Side-chain chemistry at an antibody interface with a transposase zinc-binding domain protein

A surface that mixes charged and hydrophobic groups makes competing demands on a binder, which must cover the nonpolar patches while compensating any charge it removes from water. The site considered here, on a transposase zinc-binding domain-containing protein from Pirellulaceae, is such a surface, with arginines scattered among aromatic and aliphatic side chains. All structures and binding outcomes described below come from computation, not measurement.

Target sequence: MNVPTASLAAASDAMQQLNQQLNHLQRSIRQAIEAYLHSMVGQSFGTVAENQQFVRSVQALLESHGLRVRCPECGHPAILRCSRSRGSVGGVFVFDHYIQGRRTFHGGGSTLPKVSVIAKPARRSASAAS

Starting antibody Fv: VH: QVQLQESGPGLVKPSETLSLTCTVSGFNLSYYYWHWVRQAPGKGLEWLGVINSLGETWYNTPFTSRLTISVDTSKNQFSLKLSSVTAADTAVYYCARDDFGGFDHWGQGTLVTVSS VL: EIVLTQSPDFQSVTPKEKVTITCRASQSVESELHWYQQKPDQSPKLLIKHATTLESGIPSRFSGSGSGTDFTLTINSLEAEDAATYYCQQALLSPFTFGQGTKLEIK

Here is the predicted structure of the unmutated complex.
């Protein structure tokens, strides 16, 4: 059997190529979800309950792919919510987030807003060596 | 219906780590914020911290060095660890859901006693 | 940190009377102020959210008012079952502090 022995350099190059492919797939997933959400801009399902069910489903979809909503007003990660509002039978769509410890809400339109999504980098908090 | 249930040891020795888990039924953890609150016997409510389903946390200032809140979305659970406990940490511990408009669902609470 | 100071700490009240409990914040919490009821050996129960909005399933004798720093919980015709401790909580700025509580007893 004539199977070449992988060198460290060849194995490292293959790993780098794999990482590039994974990054492309992650970007494609994000772009597909954004395109779907973009197609929903201006929609309302008519009731607060239906709108809330939709945005809960959006959050679950994003979470399953390691993605988050990016608030269009401030750029911070946010949770897209639908809240009751006296002036809107379907409620209002808000971007719910903490900014420097303050719970802050942006948005407030009666139909689904334009949404960007972001991928959260792996956490990097392991700077403390024992 | 949404139900929250705290679980964990009721007795913890001083200097050890208090560990509790809140199990959530009826909803997944997405969309909401999940809080821990405690109440020492005969005292008022004390907010400890909050976590969302992506693992982002905010802690009350006195607890930042001792408190860890974590989430396991596959088990629909979130957890509290409080290290280096003393008798002052004896309390009923509650988990709670935050639906943007206050803590609308609470666990029934579990008493944790810190004693030798 | 935002400190919430409730008044009174304790009140003994006759059934059917109107009860007023106040909550003062050390800085503005806008309308992000919630009220909870806690009966002995029970979990807290949300009564009022966003200062004025009655939670679903809460009797209409409960109402909330105020914004900014001064808030009021009102029970318009006290029932015996309303004997409890009442807490305000701000949810604008972490840490999301509670007031010290107001205990109501029935005479």
């Amino acid at each position: 059997m004539n199977v070449p022995t992988a060198s460290l350099a060849a194995a490292s190059d293959a790993m780098q190529q794999l990482n590039q492919q994974l990054n492309h797939l992650q970007r494609s997933i994000r772009q597909a979800i954004e395109a779907y959400l973009h197609s929903m801009v201006g929609q309302s399902f008519g009731t607060v309950a239906e709108n809330q069910q939709f945005v809960r489903s959006v959050q679950a979809l994003l979470e399953s792919h390691g993605l988050r909503v990016r608030c269009p007003e401030c750029g911070h990660p946010a949770i897209l919510r639908c809240s009751r509002s006296r002036g809107s039978v379907g409620g209002v769509f808000v971007f719910d987030h903490y900014i420097q410890g303050r719970r802050t809400f942006h948005g407030g339109g009666s139909t689904l807003p334009k949404v960007s999504v972001i991928a959260k980098p792996a956490r990097r908090s392991a700077s403390a060596a024992s | 219906q949404v139900q929250l249930q705290e679980s964990g040891p009721g007795l913890v020795k001083p200097s050890e780590t208090l560990s509790l888990t809140c199990t959530v039924s009826g909803f997944n953890l997405s969309y909401y914020y999940w809080h821990w609150v405690r109440q020492a016997p005969g005292k008022g409510l004390e907010w400890l911290g909050v976590i969302n389903s992506l693992g982002e946390t905010w802690y009350n200032t006195p607890f930042t060095s001792r408190l860890t809140i974590s989430v396991d979305t596959s088990k629909n659970q979130f957890s509290l660890k409080l290290s280096s406990v003393t008798a002052a940490d004896t309390a009923v511990y509650y988990c709670a859901r935050d639906d943007f408009g206050g803590f609308d669902h609470w666990g029934q609470g579990t008493l944790v006693t810190v004693s030798s | 940190e935002i400190v919430l100071t409730q008044s009174p700490d304790f009140q003994s009240v006759t059934p059917k009377e109107k009860v007023t409990i106040t909550c003062r914040a050390s800085q503005s919490v806008e309308s992000e102020l919630h009220w909870y009821q806690q009966k002995p050996d029970q979990s807290p129960k949300l009564l009022i959210k966003h200062a004025t909005t009655l939670e679903s399933g809460i009797p209409s004798r409960f109402s909330g008012s105020g914004s900014g720093t001064d808030f009021t919980l009102t029970i318009n015709s006290l029932e015996a079952e309303d004997a409890a401790t009442y807490y305000c909580q701000q949810a604008l700025l972490s840490p999301f502090t509670f007031g010290q509580g107001t205990k109501l007893e029935i005479k």

Numbering is sequential along each chain. Antibody residues are marked heavy or light, and unmarked residues belong to the target. Each mutant is built on and compared with the current lead, initially the starting Fv.

1. Heavy Y32S, in CDR-H1, scores below the starting design. The tyrosine lies against R56 on a target helix, whereas the mutant cannot be placed reliably on the target. Serine is probably too short to replace an aromatic ring as a resting surface for arginine.

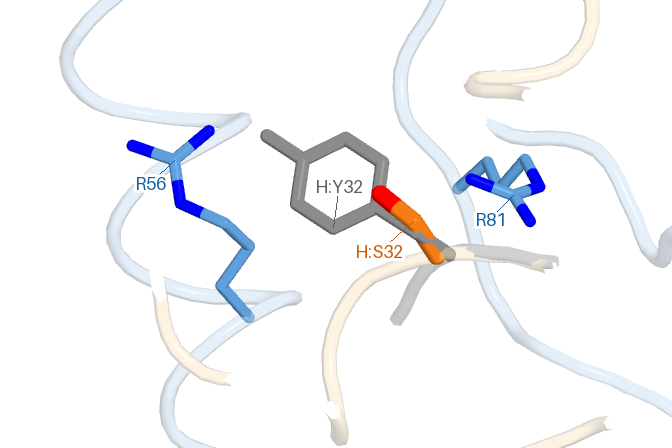
Heavy Y32S is overlaid on the earlier pose, with the old side chain gray, the new one orange, and target R56 and R81 blue. Here and below, any dashes link polar atoms that lie close in one sampled model; the discussion ignores those that don't recur across predictions.

2. Heavy Y31I with heavy S53G is predicted to be deleterious. In the current lead, heavy Y31 contacts V55, R56 and R81, with a backbone hydrogen bond to R81, while heavy S53 in CDR-H2 only grazes E63. No dependable pose emerges for the mutant, and the two effects cannot be separated.

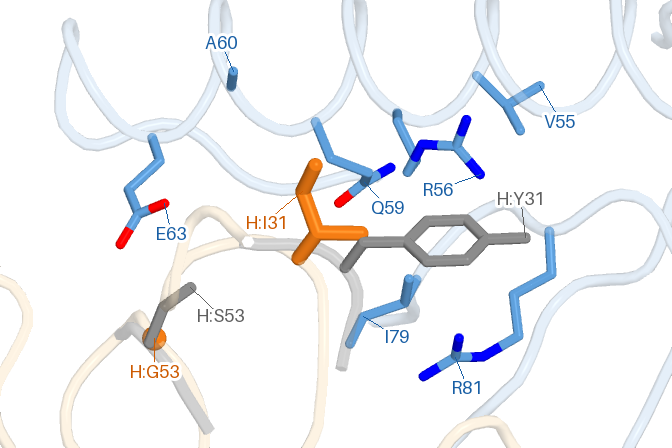
Heavy Y31I and heavy S53G are overlaid on the earlier pose near target V55, R56, E63 and R81.

3. The pairing of heavy W58G and light L93R is inferior by the score. The CDR-H2 tryptophan rests on Y98, and the CDR-L3 leucine on G101 and R102. Removing a large ring or bringing positive charge near R102 could each be costly, but the mutant's placement is too uncertain to support either explanation.

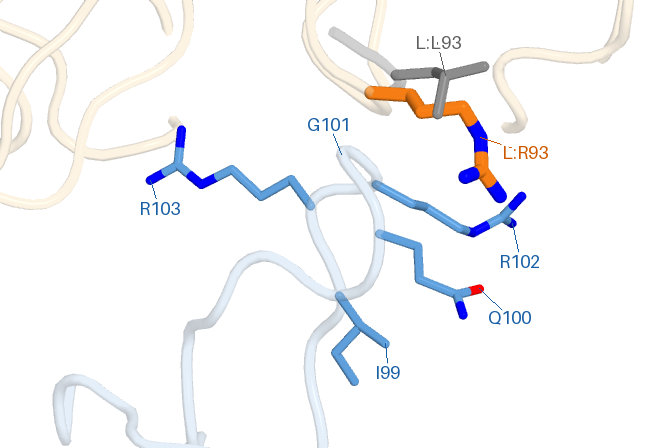
Light L93R is overlaid on the earlier pose beside target G101, R102 and R103.

4. Heavy Y31G scores far above the starting design and becomes the current lead. Glycine gives up the tyrosine's packing and merely brushes Q59, I79 and R81. Elsewhere, however, heavy Y32 now meets R81, heavy D99 forms a salt bridge with it, and heavy F100 reaches C82. Removing the ring may let neighbouring residues settle more closely around this strand.

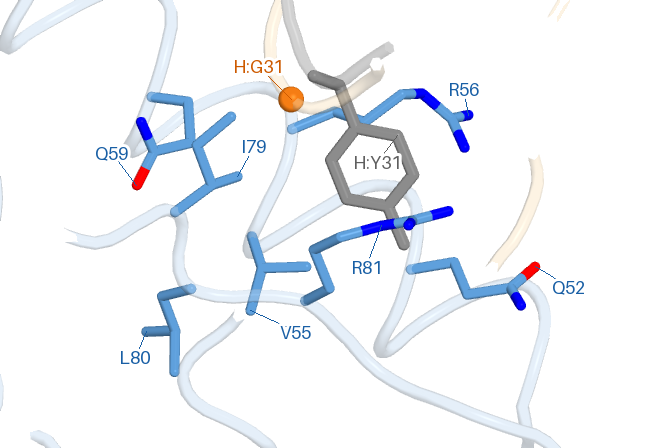
Heavy Y31G is shown with target V55, R56, Q59, I79 and R81.

5. Together, heavy L54D and heavy E56D in CDR-H2 are predicted to be strongly deleterious. The leucine lies against E63 and R68 and makes a backbone hydrogen bond to K120. In a shifted pose, heavy D54 pairs with R68 and touches K120, while heavy D56 loses the glutamate's salt bridge to R68 and finds no stable partner. The loop appears to trade one ion pair for another while sacrificing the hydrogen bond and the E63 contact.

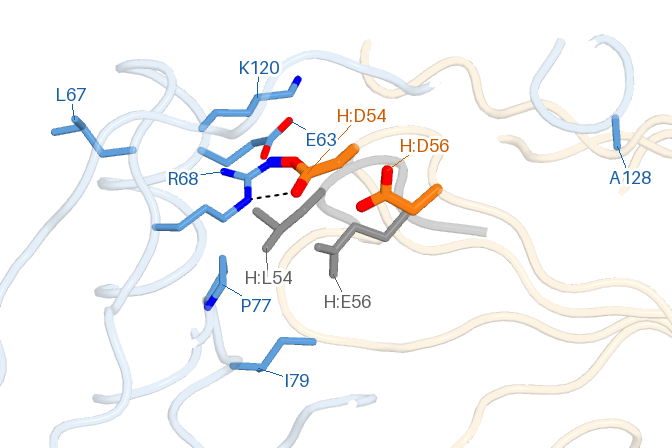
Heavy L54D and heavy E56D are shown with target E63, R68 and K120.

6. Heavy G31Y combined with heavy L54D is predicted to be neutral and is not retained. The antibody repositions, with the tyrosine covering V55, R56, Q59, I79 and R81 and hydrogen bonding to the L80 backbone. Heavy D54 exchanges the leucine's contacts for a salt bridge to R68. These gains may be offset by losses, since heavy S30 gives up A60 and its hydrogen bond to E63, and heavy Y32 leaves R56.

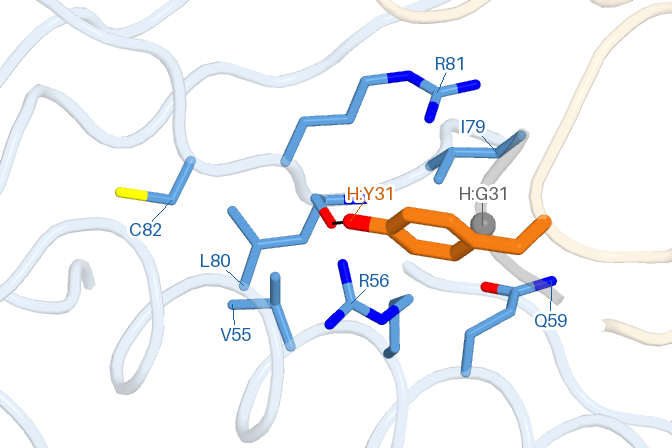
Heavy G31Y is shown among target V55, R56, Q59, I79, L80 and R81.

7. Heavy E56D alone scores about level with the current lead, which stands. The shorter acid keeps the salt bridge to R68 and adds one to R124 without evident benefit. The large penalty in mutant 5 therefore seems to require heavy L54D, alone or in combination.

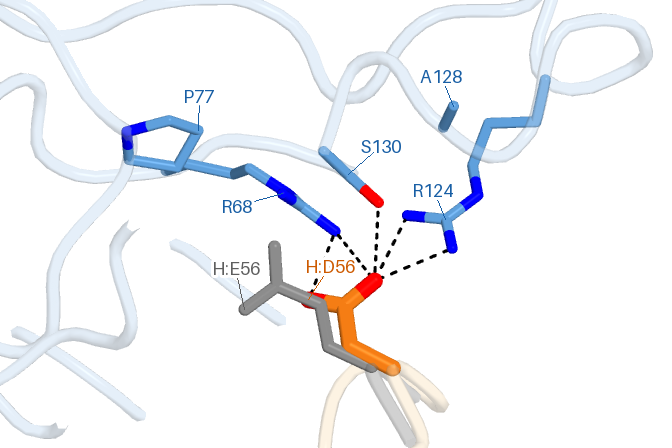
Heavy E56D is shown with target R68 and R124.

8. Heavy N52D, in CDR-H2, is superior by the score and is carried forward. Asparagine makes only glancing contact with I79, whereas aspartate forms salt bridges with R68 and K120. The substitution adds charge with almost no change in size, which plausibly lets it engage this basic patch without crowding its neighbours.

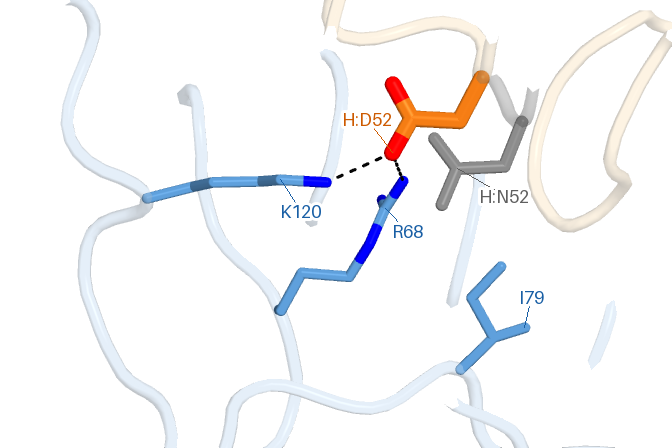
Heavy N52D is shown with target R68, I79 and K120.

9. Heavy S30Y with light E32L is predicted to be beneficial, and both enter the current lead. The serine touches A60 and hydrogen bonds to E63; the tyrosine extends along the helix over A60, E63 and S64. In CDR-L1, leucine settles against F105, which glutamate hardly reaches. Heavy G31 also gains a backbone hydrogen bond to R81 as heavy Y32 leaves that residue. Both substitutions offer more nonpolar surface, but this mutant cannot apportion the credit.

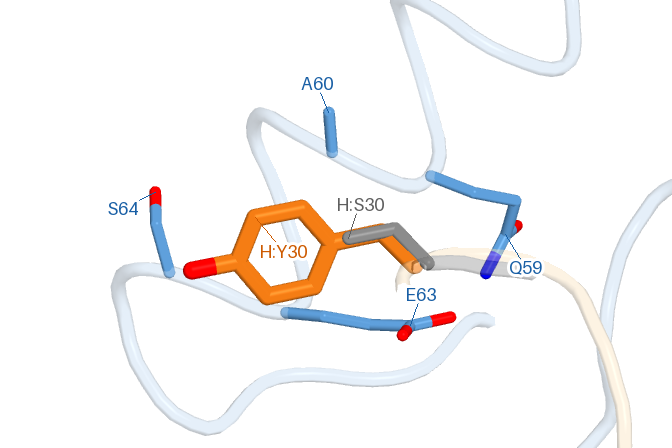
Heavy S30Y is shown beside target Q59, A60, E63 and S64.

10. Heavy W58R leaves the score essentially unchanged, and tryptophan stays. The indole spans Y98, Q100 and G101, while arginine keeps only Y98. A long side chain that reaches this aromatic ring may be sufficient.

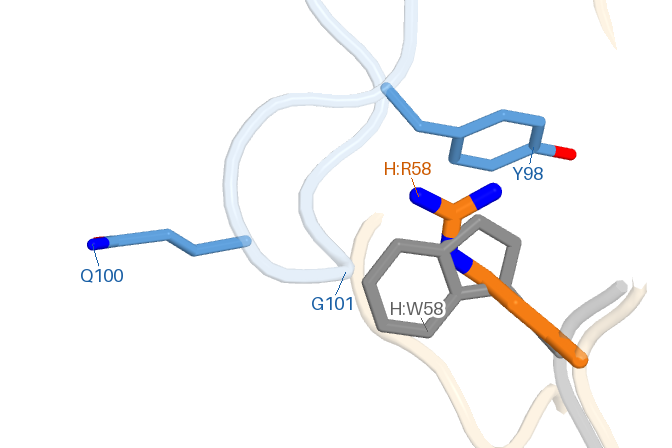
Heavy W58R is shown with target Y98, Q100 and G101.

11. Heavy Y33I, in CDR-H1, scores below the current lead. Tyrosine contacts I79, Y98 and R103, but isoleucine only skims Y98. The pose moves, and although heavy F100 gains contacts with I79 and R103, the salt bridge from heavy D98 to R103 and the hydrogen bond from heavy G31 to R81 disappear. The flat ring probably helps set the antibody's position against the strands.

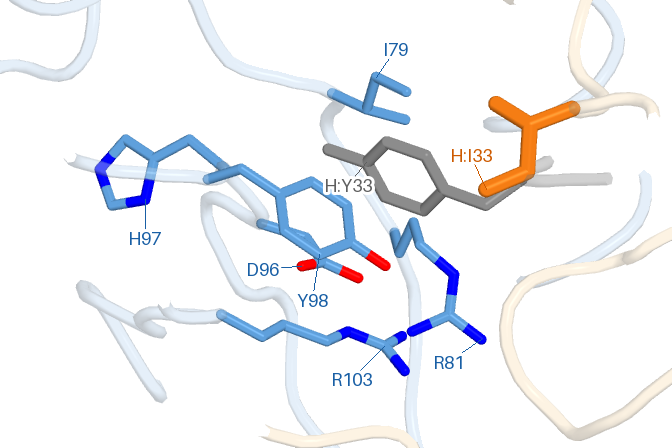
Heavy Y33I is shown with target I79, R81, Y98 and R103.

12. For heavy F100L, in CDR-H3, the prediction is neutral, and phenylalanine is kept. Leucine preserves packing against R81, S83 and F105 while losing C82 and V94. Hydrophobic bulk thus appears to matter more here than aromaticity.

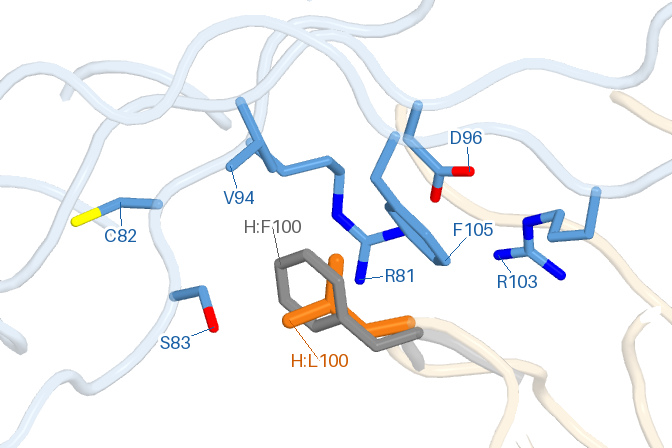
Heavy F100L is shown with target R81, C82, S83, V94 and F105.

13. Heavy G31Y, now on its own, is inferior by the score. The ring covers V55, R56, Q59, I79 and R81, but the glycine's backbone hydrogen bonds to E63 and R81 are lost. Despite some new contacts nearby, heavy Y30 also leaves S64, heavy Y32 leaves R56, and heavy D52 no longer pairs with R68. As mutant 4 suggests, bulk here seems to come at the expense of surrounding interactions.

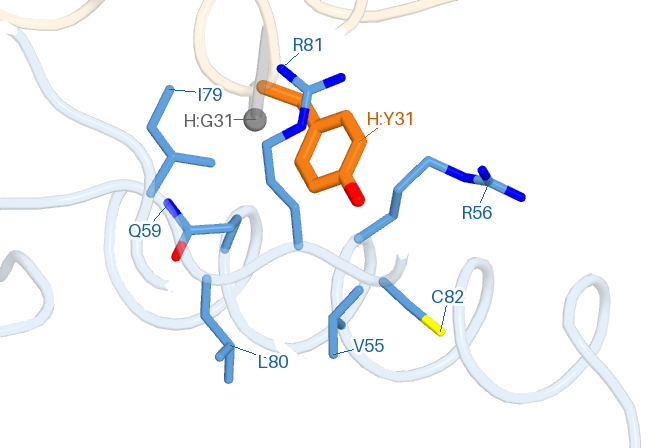
Heavy G31Y is shown with target V55, R56, Q59, I79 and R81.

14. Heavy Y30I is predicted to be deleterious. Isoleucine retains A60 and E63 but contacts Q59 in place of S64, and heavy G31 loses its hydrogen bond to E63. Hydrophobicity alone appears insufficient, and the longer tyrosine may fit the helix better than a branched side chain.

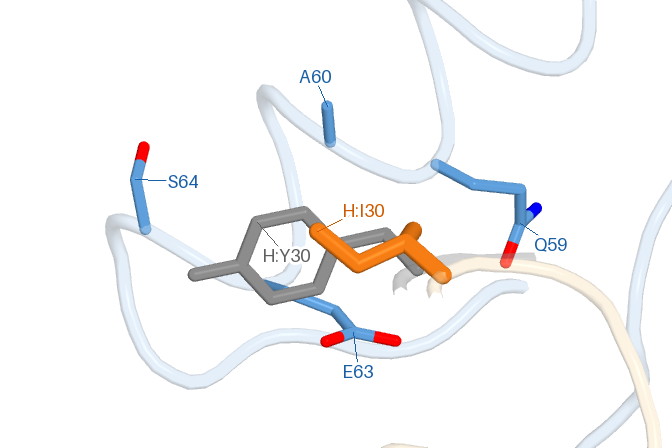
Heavy Y30I is shown beside target Q59, A60, E63 and S64.

15. Heavy Y30S with heavy L54D scores far below the current lead. Serine keeps E63 but loses A60 and S64. Aspartate pairs with R68 and touches K120, abandoning the leucine's contacts with E63 and G66. Heavy D52 loses its own bridge to R68, and heavy G31 and heavy S53 lose hydrogen bonds to E63. Reduced packing and competition between acids for R68 may both contribute.

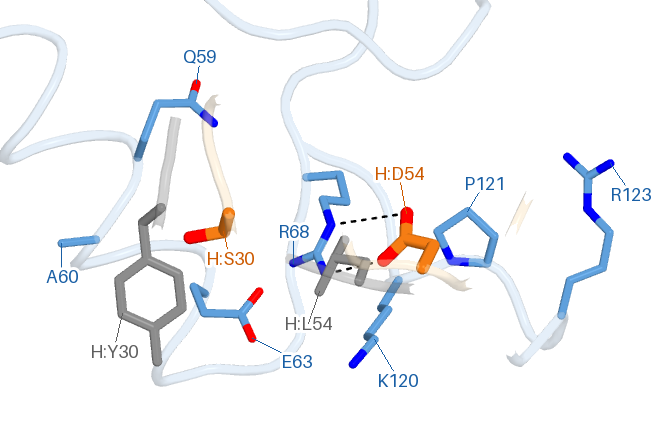
Heavy Y30S and heavy L54D are shown with target A60, E63, R68 and K120.

The highest-ranked design is mutant 9, which carries heavy S30Y, heavy Y31G, heavy N52D and light E32L. It scores far above the starting Fv, and its interface is modelled with confidence.

Final sequence: VH: QVQLQESGPGLVKPSETLSLTCTVSGFNLYGYYWHWVRQAPGKGLEWLGVIDSLGETWYNTPFTSRLTISVDTSKNQFSLKLSSVTAADTAVYYCARDDFGGFDHWGQGTLVTVSS VL: EIVLTQSPDFQSVTPKEKVTITCRASQSVESLLHWYQQKPDQSPKLLIKHATTLESGIPSRFSGSGSGTDFTLTINSLEAEDAATYYCQQALLSPFTFGQGTKLEIK

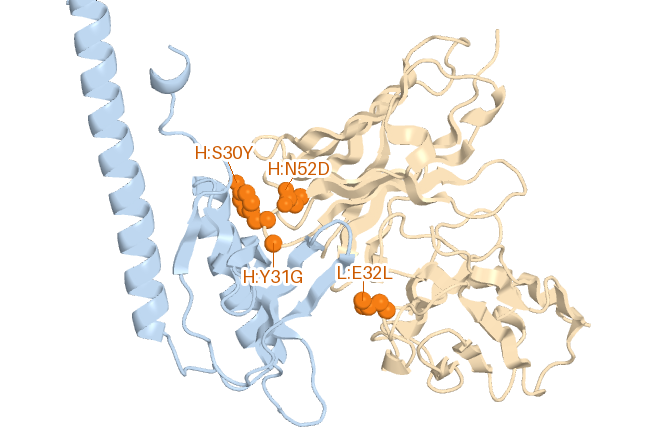
The final complex is shown with the target pale blue, the antibody pale orange, and side chains that differ from the start as orange spheres.

The predictions favor aromatic CDR-H1 side chains arranged around a glycine: heavy Y30 along the helix, heavy Y32 against R56, and heavy Y33 on I79, Y98 and R103, with heavy G31 bonding through its backbone. They also favor acids facing the basic residues, most clearly heavy D52 at R68. In the final model, heavy E56, heavy D98, heavy D99 and light E30 pair with K120, R103, R81 and R102, respectively, although none is tested by removing its charge. Heavy F100 and light L32 give F105 nonpolar cover, and the CDR-L3 backbone hydrogen bonds to G101 and R103. Aspartate at heavy 56, arginine at heavy 58 and leucine at heavy 100 are each predicted to be tolerated.

The predictions disfavor replacing the CDR-H1 tyrosines with smaller residues or adding bulk at heavy 31. Leucine is the safer choice at heavy 54, since aspartate there accompanies large penalties in two pairings, though it is neutral in another and never examined alone. On this surface, an added salt bridge appears most useful when it leaves the surrounding packing and backbone hydrogen bonds intact.